User: The target is an archaeal protein containing a peptidase S24/S26A/S26B/S26C domain.

Target sequence: MRFFGNSMFPTLKSGKPVKIIPIRHCTYKDVKVGDIVSYWSSGFNRDGKPRFWHKANVVHRIIGKTPTCALIKGDNREYVEKVFYNKINGKILL

Starting antibody Fv: VH: QVQLQQSGPRLVRPSQTLSLTCAISGDTDPDAIALLSWIRQSPSRGLEWLGRTLYFGVSYNEYAVSVKSRITVNPDTSRNQFTLQLNSVTPEDTALYYCARREIDEDKPSKFYWGQGTLVTVSS VL: QSALTQPASVSGSPGQSITISCTGTSSNIGSNDAVTWYQQHPDKAPKVLLYYVSNRASGVSSRFSGSKSGNTASLTISGLQAEDQADYHCSSYTTSGEWVFGGGTKLTVL

A model of the two together, with the target as the first chain:
């Protein structure tokens, strides 16, 4: 699979192949803070701003966790997103 | 109304640690993600972002490259406050220091709050 | 010296529109949409006007609007009023994970 965009620059560069380990039925125990994950983004309006994409798989980093959800952020993006674990579908192998 | 009240010394000697506290009061949004920042302002360098913290299971911190080796920003959720510690200060750290809070909600415009500012002089 | 370049001053007459530019690089304004604009009156803390280029903060008049093209962001103030006389700052998020500011622009309302 290839990563596109600069949201994980410089950690991931646009157009480069990435290895994804699929995660089926992700739970709190399957991921840790610092993991780069693929997840199904809701595409909802964060901060009242329309999104460019609707529901899409996004690749970003887990920066925090609670028992119910992860807090996820692109390395090159200011915004943060709460993500329920069942929306996480893969882990990026560096 | 949410208010940020700053406290801390106005005079710090070179090589010492600058410590400032920002206390948060009022009706904060419990469902919002709170980003807590320190920004300073001086005539020679204008506005400078120093760092931010948030708590979500663990503390997550980002710091400006220029101060990364000397700075710590700590949340204290039990006292509804957060602190700045800047080690090994020099006269070039003389500035007006602000704390700030940004509340992020999924479906609402962000809300922004600023402290009143604390002028810190690092003498000689 | 500021990471983002703003004009030192701009002026306009009541009722007119003015635009303040904020120019960075492909490592900040060109790399993401995290552009924030601030208004600062004398002896006051800055107040956020716009964030993410064009989103107005709560309570900010629709006379304030923002845009971005390439490495340059712009703040436009329409229907200029006397109380708009203030300093205006821009900030952006960088590929190094930090915020950087412009040098500020003094707006004079004539």
């Amino acid at each position: 699979m290839r990563f596109f965009g600069n949201s994980m620059f410089p950690t991931l560069k646009s157009g480069k192949p990435v290895k994804i380990i699929p995660i089926r039925h992700c739970t709190y125990k399957d991921v840790k803070v610092g993991d780069i994950v693929s997840y199904w983004s809701s595409g909802f309006n964060r901060d009242g701003k329309p999104r460019f994409w609707h529901k899409a798989n996004v690749v970003h980093r887990i920066i925090g966790k609670t028992p119910t959800c992860a807090l996820i952020k692109g390395d090159n993006r200011e915004y943060v997103e709460k993500v329920f674990y069942n929306k996480i579908n893969g882990k990026i192998l560096l | 109304q949410v208010q940020l009240q700053q406290s801390g010394p106005r005079l710090v000697r070179p090589s010492q640690t600058l410590s400032l506290t920002c206390a948060i009061s009022g009706d904060t949004d419990p469902d919002a993600i709170a980003l807590l920042s320190w920004i300073r302002q001086s005539p020679s360098r204008g506005l400078e972002w120093l760092g931010r913290t948030l708590y979500f299971g663990v503390s997550y911190n980002e710091y400006a490259v220029s101060v990364k080796s000397r700075i710590t920003v700590n949340p204290d959720t039990s006292r509804n406050q957060f602190t700045l510690q800047l080690n090994s200060v020099t006269p070039e750290d003389t500035a007006l220091y602000y704390c700030a809070r940004r509340e992020i909600d999924e479906d609402k415009p962000s809300k922004f709050y600023w402290g009143q500012g604390t002028l810190v002089t690092v003498s000689s | 010296q500021s990471a983002l370049t703003q004009p030192a001053s701009v002026s306009g007459s009541p009722g007119q529109s003015i635009t303040i530019s904020c120019t960075g690089t492909s490592s900040n304004i060109g790399s993401n949409d995290a552009v924030t604009w601030y208004q600062q009156h004398p002896d006051k803390a800055p107040k956020v006007l716009l964030y993410y280029v064009s989103n107005r903060a709560s309570g900010v008049s629709s006379r304030f609007s923002g845009s971005k093209s390439g490495n340059t962001a712009s703040l436009t103030i329409s229907g200029l009023q006397a109380e708009d006389q203030a300093d205006y700052h821009c900030s952006s998020y960088t590929t190094s994970g930090e915020w950087v500011f412009g040098g500020g622009t003094k707006l004079t309302v004539l």

Where does the antibody sit?

Reply: It covers target strands carrying I63, L71, K73 and K82, and loops around F44–D47 and D75–V80. Numbering is sequential along each chain, not by an antibody scheme. All structures and binding effects here are computed predictions, not measurements. Each variant is compared with the parent sequence, the best design so far.

User: Does heavy-chain R52K compromise recognition of the target?

Reply: Yes, predicted recognition is severely compromised. This CDR-H2 arginine, near target K73, forms a salt bridge with target E78 and hydrogen-bonds to its backbone. Lysine keeps the charge but lacks arginine's broad hydrogen-bonding group. It cannot be placed reliably, so that explanation is tentative.

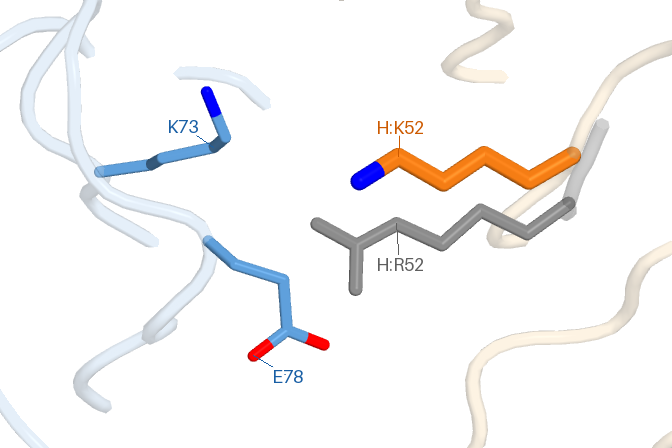
Heavy-chain R52K, with the old side chain gray, the new one orange, and target K73 and E78 blue. Dashes in these pictures mark polar contacts in a single prediction; the discussion ignores those that don't recur across predictions.

User: Light-chain N55Q would impair recognition. True?

Reply: Not true; predicted recognition stays steady. The CDR-L2 asparagine rests against target K49, whereas glutamine only grazes target D47 and G48, suggesting the original contact is dispensable.

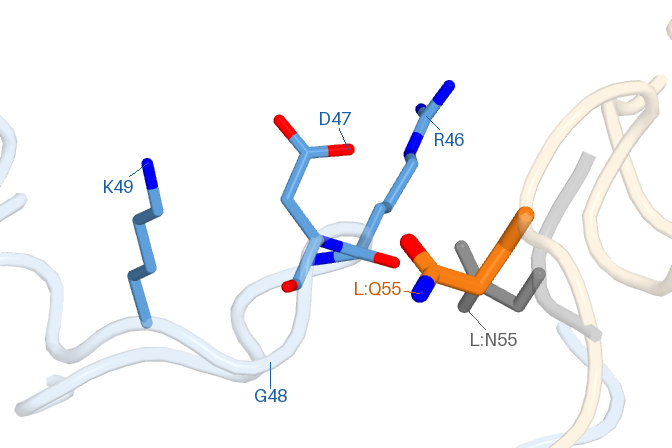
Light-chain N55Q beside target D47, G48 and K49.

User: How does heavy-chain I33V alter recognition?

Reply: Predicted recognition worsens. Both side chains meet target V80 and K82 from CDR-H1, but the smaller valine probably fills the space less well. Light-chain S31 also loses its backbone hydrogen bond to target N6.

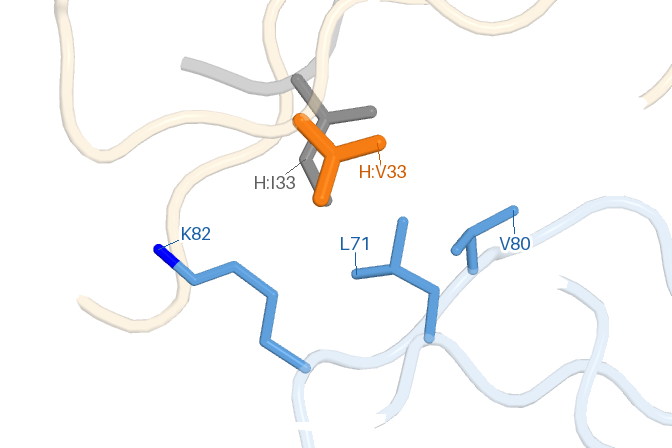
Heavy-chain I33V with target L71, V80 and K82.

User: Does light-chain N55K compromise recognition?

Reply: No, modelled recognition is essentially unaffected. Lysine lies against target D47 but brings positive charge near target K49, the asparagine's partner. Attraction and repulsion may cancel.

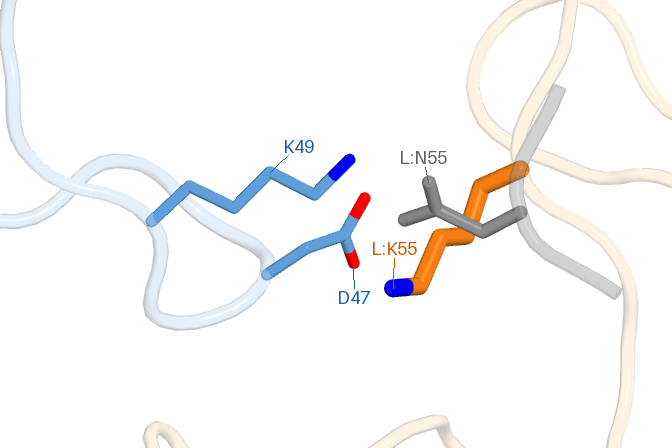
Light-chain N55K near target D47 and K49.

User: Heavy-chain Y60I would impair recognition. True?

Reply: Not true; recognition is predicted to hold. Isoleucine keeps this CDR-H2 position against target I63 and adds target G64. Heavy-chain R52 loses its bonds to target E78, and heavy-chain E62 its salt bridge to target K73. The contacts do not explain why those losses are tolerated.

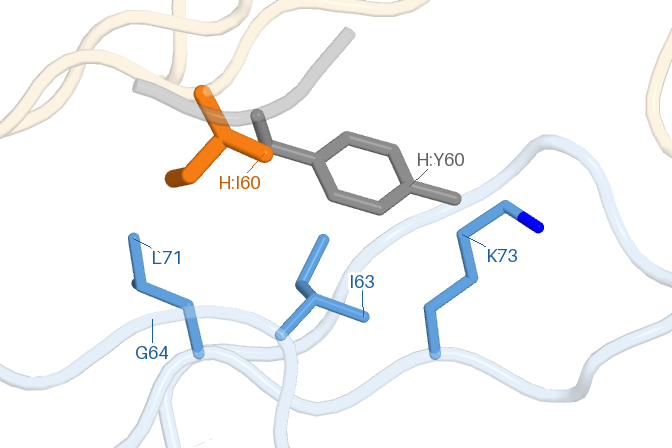
Heavy-chain Y60I with target I63, G64 and K73.

User: How does light-chain A34G alter recognition?

Reply: Predicted recognition improves, and the mutation enters the parent sequence. Either residue only skims target E78 from CDR-L1. Elsewhere, heavy-chain E106 meets target E81 and light-chain N55 meets target R46, while heavy-chain R52 loses its salt bridge and light-chain S31 its backbone bond to target R77. Removing the methyl group may let the interface resettle.

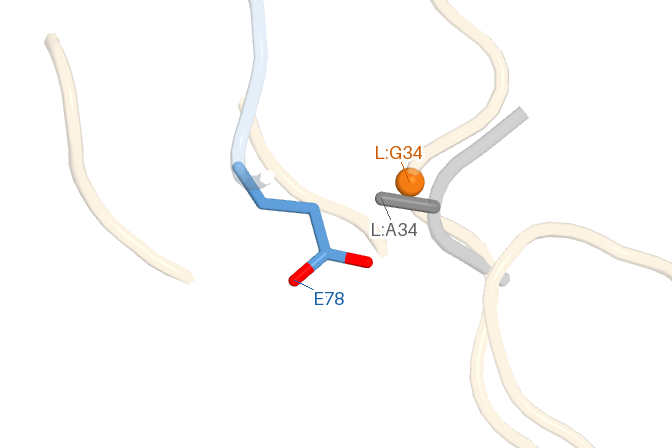
Light-chain A34G beside target E78.

User: Does light-chain G97N compromise recognition?

Reply: No, computed recognition is about the same. The CDR-L3 glycine has no lasting target contact, while asparagine hydrogen-bonds to the backbone of target D75. That bond may merely replace one with water.

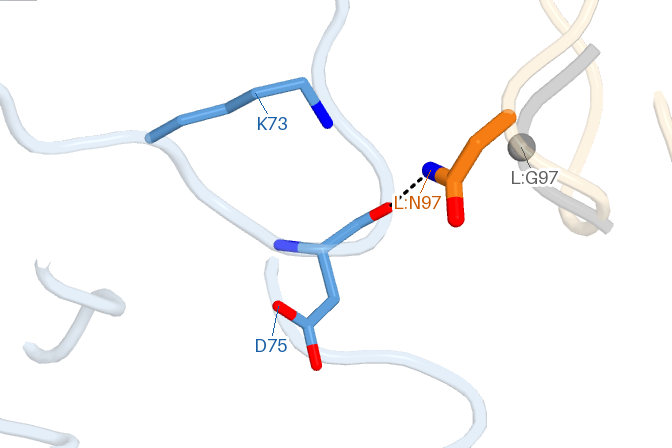
Light-chain G97N near target K73 and D75.

User: Light-chain G34V would impair recognition. True?

Reply: True, predicted recognition is greatly impaired. Valine presses against target E78, which glycine hardly reaches. The contacts gained with glycine disappear, as does light-chain S31's bond to target N6. A branched, nonpolar group probably crowds the charged glutamate.

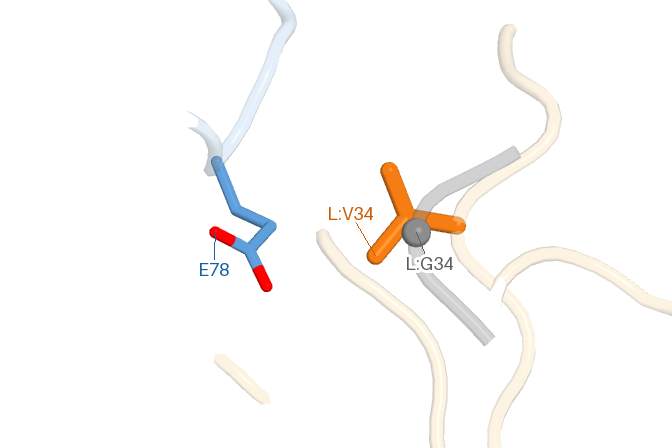
Light-chain G34V beside target E78.

User: How does heavy-chain L54I alter recognition?

Reply: Modelled recognition improves, and this variant becomes the parent sequence. In CDR-H2, leucine touches target L71, whereas isoleucine contacts target I63 and V80. Heavy-chain I33 also reaches target E81. Branching nearer the backbone apparently suits this hydrophobic patch.

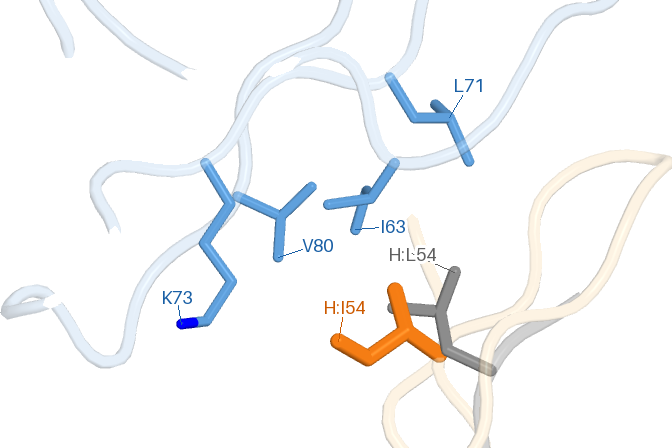
Heavy-chain L54I with target I63, L71 and V80.

User: Does light-chain N55R compromise recognition?

Reply: No, the prediction is essentially unaffected. Asparagine now lies against target R46 and hydrogen-bonds to its backbone. Arginine trades that for a salt bridge with target D47, perhaps offset by repulsion from R46.

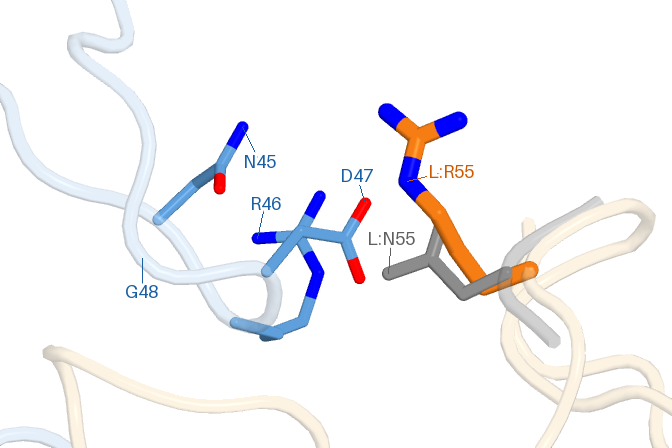
Light-chain N55R near target R46 and D47.

User: Heavy-chain I54W would impair recognition. True?

Reply: True, and the predicted loss is large. Tryptophan retains target I63 and V80 and extends to target E78 and Y79, but heavy-chain R52 loses its hydrogen bond to the E78 backbone. Despite gains elsewhere, the bulky ring probably displaces its neighbours.

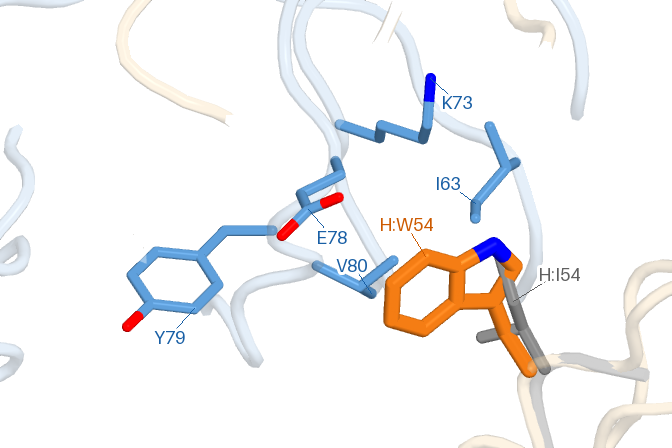
Heavy-chain I54W with target I63, E78, Y79 and V80.

User: How does light-chain Y52M alter recognition?

Reply: Predicted recognition is about unchanged. The CDR-L2 tyrosine contacts target F44 and Y79, while methionine contacts target E78 and Y79. A flexible hydrophobic side chain seems an adequate substitute for the ring.

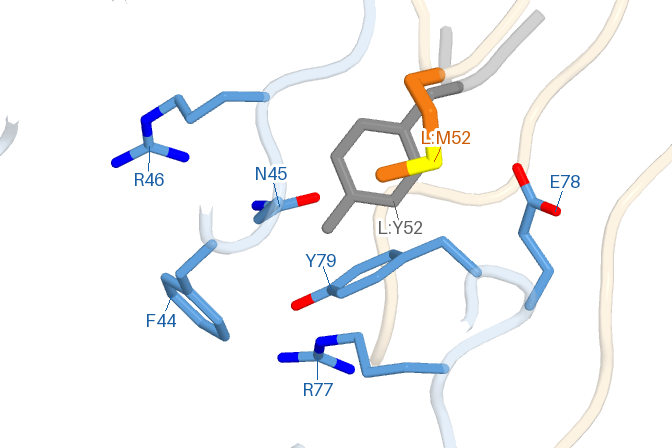
Light-chain Y52M with target F44, E78 and Y79.

User: Does heavy-chain I54F compromise recognition?

Reply: Yes, modelled recognition suffers badly. Phenylalanine still touches target I63 and V80, but light-chain Y52 and N55 lose contact with target F44 and R46, respectively. As with tryptophan, the ring may be too large for this spot.

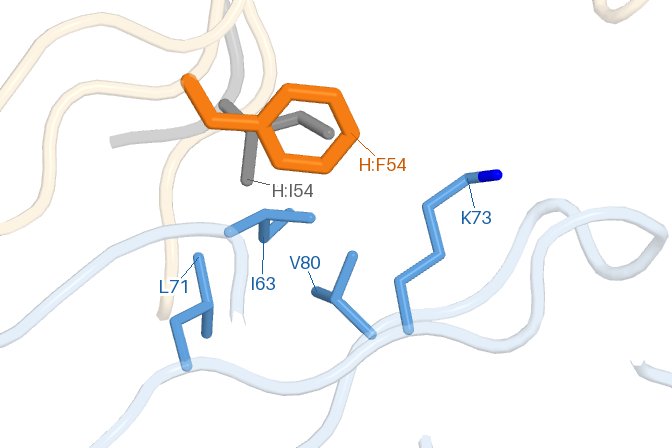
Heavy-chain I54F with target I63, L71 and V80.

User: Light-chain S54T would impair recognition. True?

Reply: Not true; computed recognition stays steady. The CDR-L2 serine only brushes target D47, and threonine makes no consistent contact, so there appears to be little to lose.

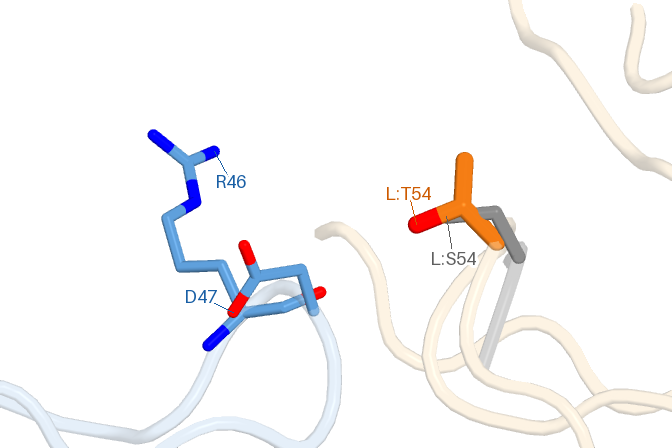
Light-chain S54T near target R46 and D47.

User: How does heavy-chain D31Y alter recognition?

Reply: Recognition is predicted to stay much the same. This CDR-H1 position hydrogen-bonds to target K82 through its own backbone in both cases, which probably explains why such different side chains serve.

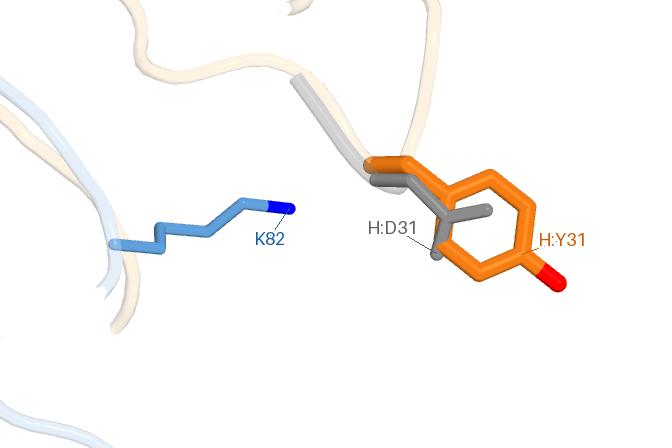
Heavy-chain D31Y beside target K82.

User: Does heavy-chain F56Y compromise recognition?

Reply: No, predicted recognition holds level. Either ring in this CDR-H2 position covers target C69, L71 and K82. Tyrosine adds target T66, while light-chain contacts with target F44 and R46 lapse. The shared ring seems to do the work.

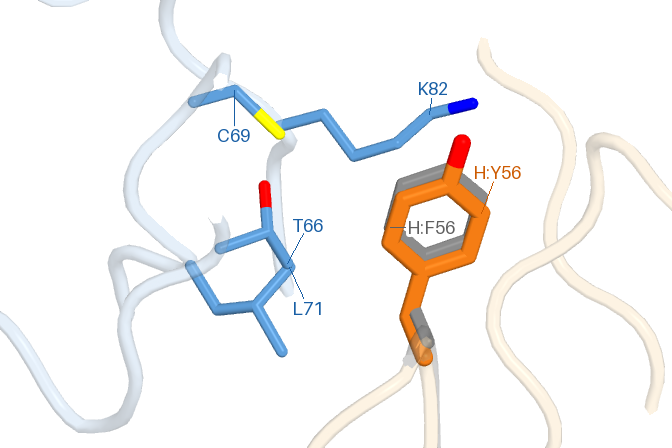
Heavy-chain F56Y with target T66, C69, L71 and K82.

User: Light-chain G34S would impair recognition. True?

Reply: Not true; modelled recognition stays steady, although some contacts elsewhere lapse. Like glycine, serine scarcely reaches target E78. Being small and polar may help it fit, since size alone cannot explain why serine matches glycine while alanine trails.

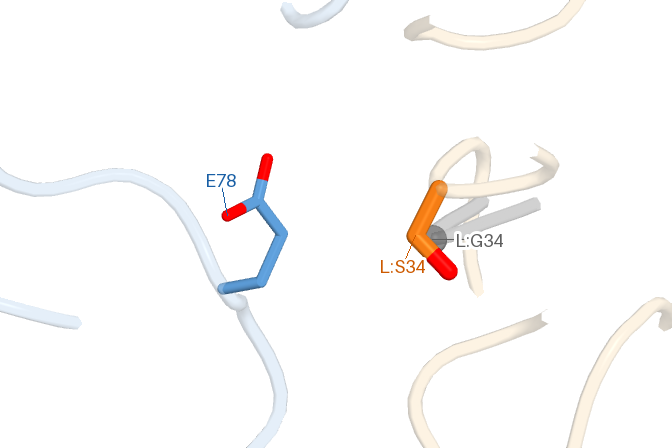
Light-chain G34S beside target E78.

User: How does heavy-chain E106P alter recognition?

Reply: Predicted recognition improves, and the mutation joins the parent sequence. The CDR-H3 glutamate makes a backbone hydrogen bond to target N45 but sits near the like-charged target E81. Proline bonds to N45 backbone to backbone and nestles against target F44 and R51. Heavy-chain D107 also meets R51, and light-chain S54 hydrogen-bonds to target D47. Less repulsion, added packing and a stiffer loop could all contribute.

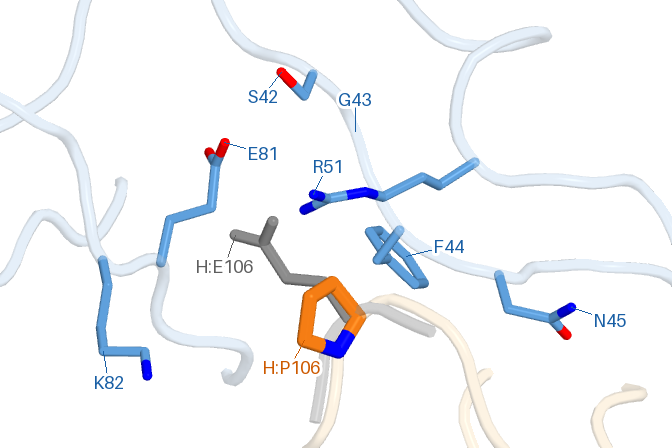
Heavy-chain E106P with target F44, N45, R51 and E81.

User: Which design is best overall?

Reply: The one combining light-chain A34G with heavy-chain L54I and E106P. Its predicted recognition is far better than the starting design's, and its interface is modelled with confidence.

Its sequence: VH: QVQLQQSGPRLVRPSQTLSLTCAISGDTDPDAIALLSWIRQSPSRGLEWLGRTIYFGVSYNEYAVSVKSRITVNPDTSRNQFTLQLNSVTPEDTALYYCARREIDPDKPSKFYWGQGTLVTVSS VL: QSALTQPASVSGSPGQSITISCTGTSSNIGSNDGVTWYQQHPDKAPKVLLYYVSNRASGVSSRFSGSKSGNTASLTISGLQAEDQADYHCSSYTTSGEWVFGGGTKLTVL

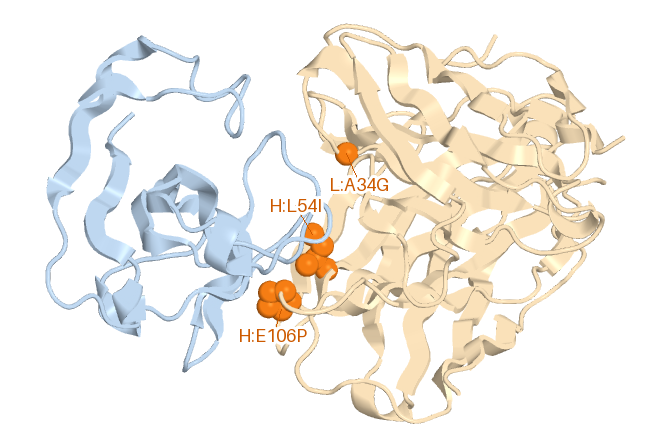
The whole final complex, with the target pale blue, the binder pale orange, and side chains that differ from the start as orange spheres.

User: What does this target want from a binder?

Reply: The predictions favor closely fitted hydrophobic side chains over target I63, L71 and V80. That means isoleucine at heavy-chain 33 and 54, with phenylalanine or tyrosine at heavy-chain 56. Around target E78, they favor arginine at heavy-chain 52 and glycine or serine at light-chain 34. Heavy-chain R102 and light-chain Y93 and W99 also contact that glutamate, though no variant tests them. Beside target F44 and R51, proline is preferred to glutamate at heavy-chain 106.

Heavy-chain 31 and 60 and light-chain 52, 54, 55 and 97 accept the mutations tried without clear predicted gain. The predictions argue against valine at heavy-chain 33, and strongly against lysine at heavy-chain 52, aromatic rings at heavy-chain 54 and valine at light-chain 34. Fitting the available space appears to matter more than adding contacts.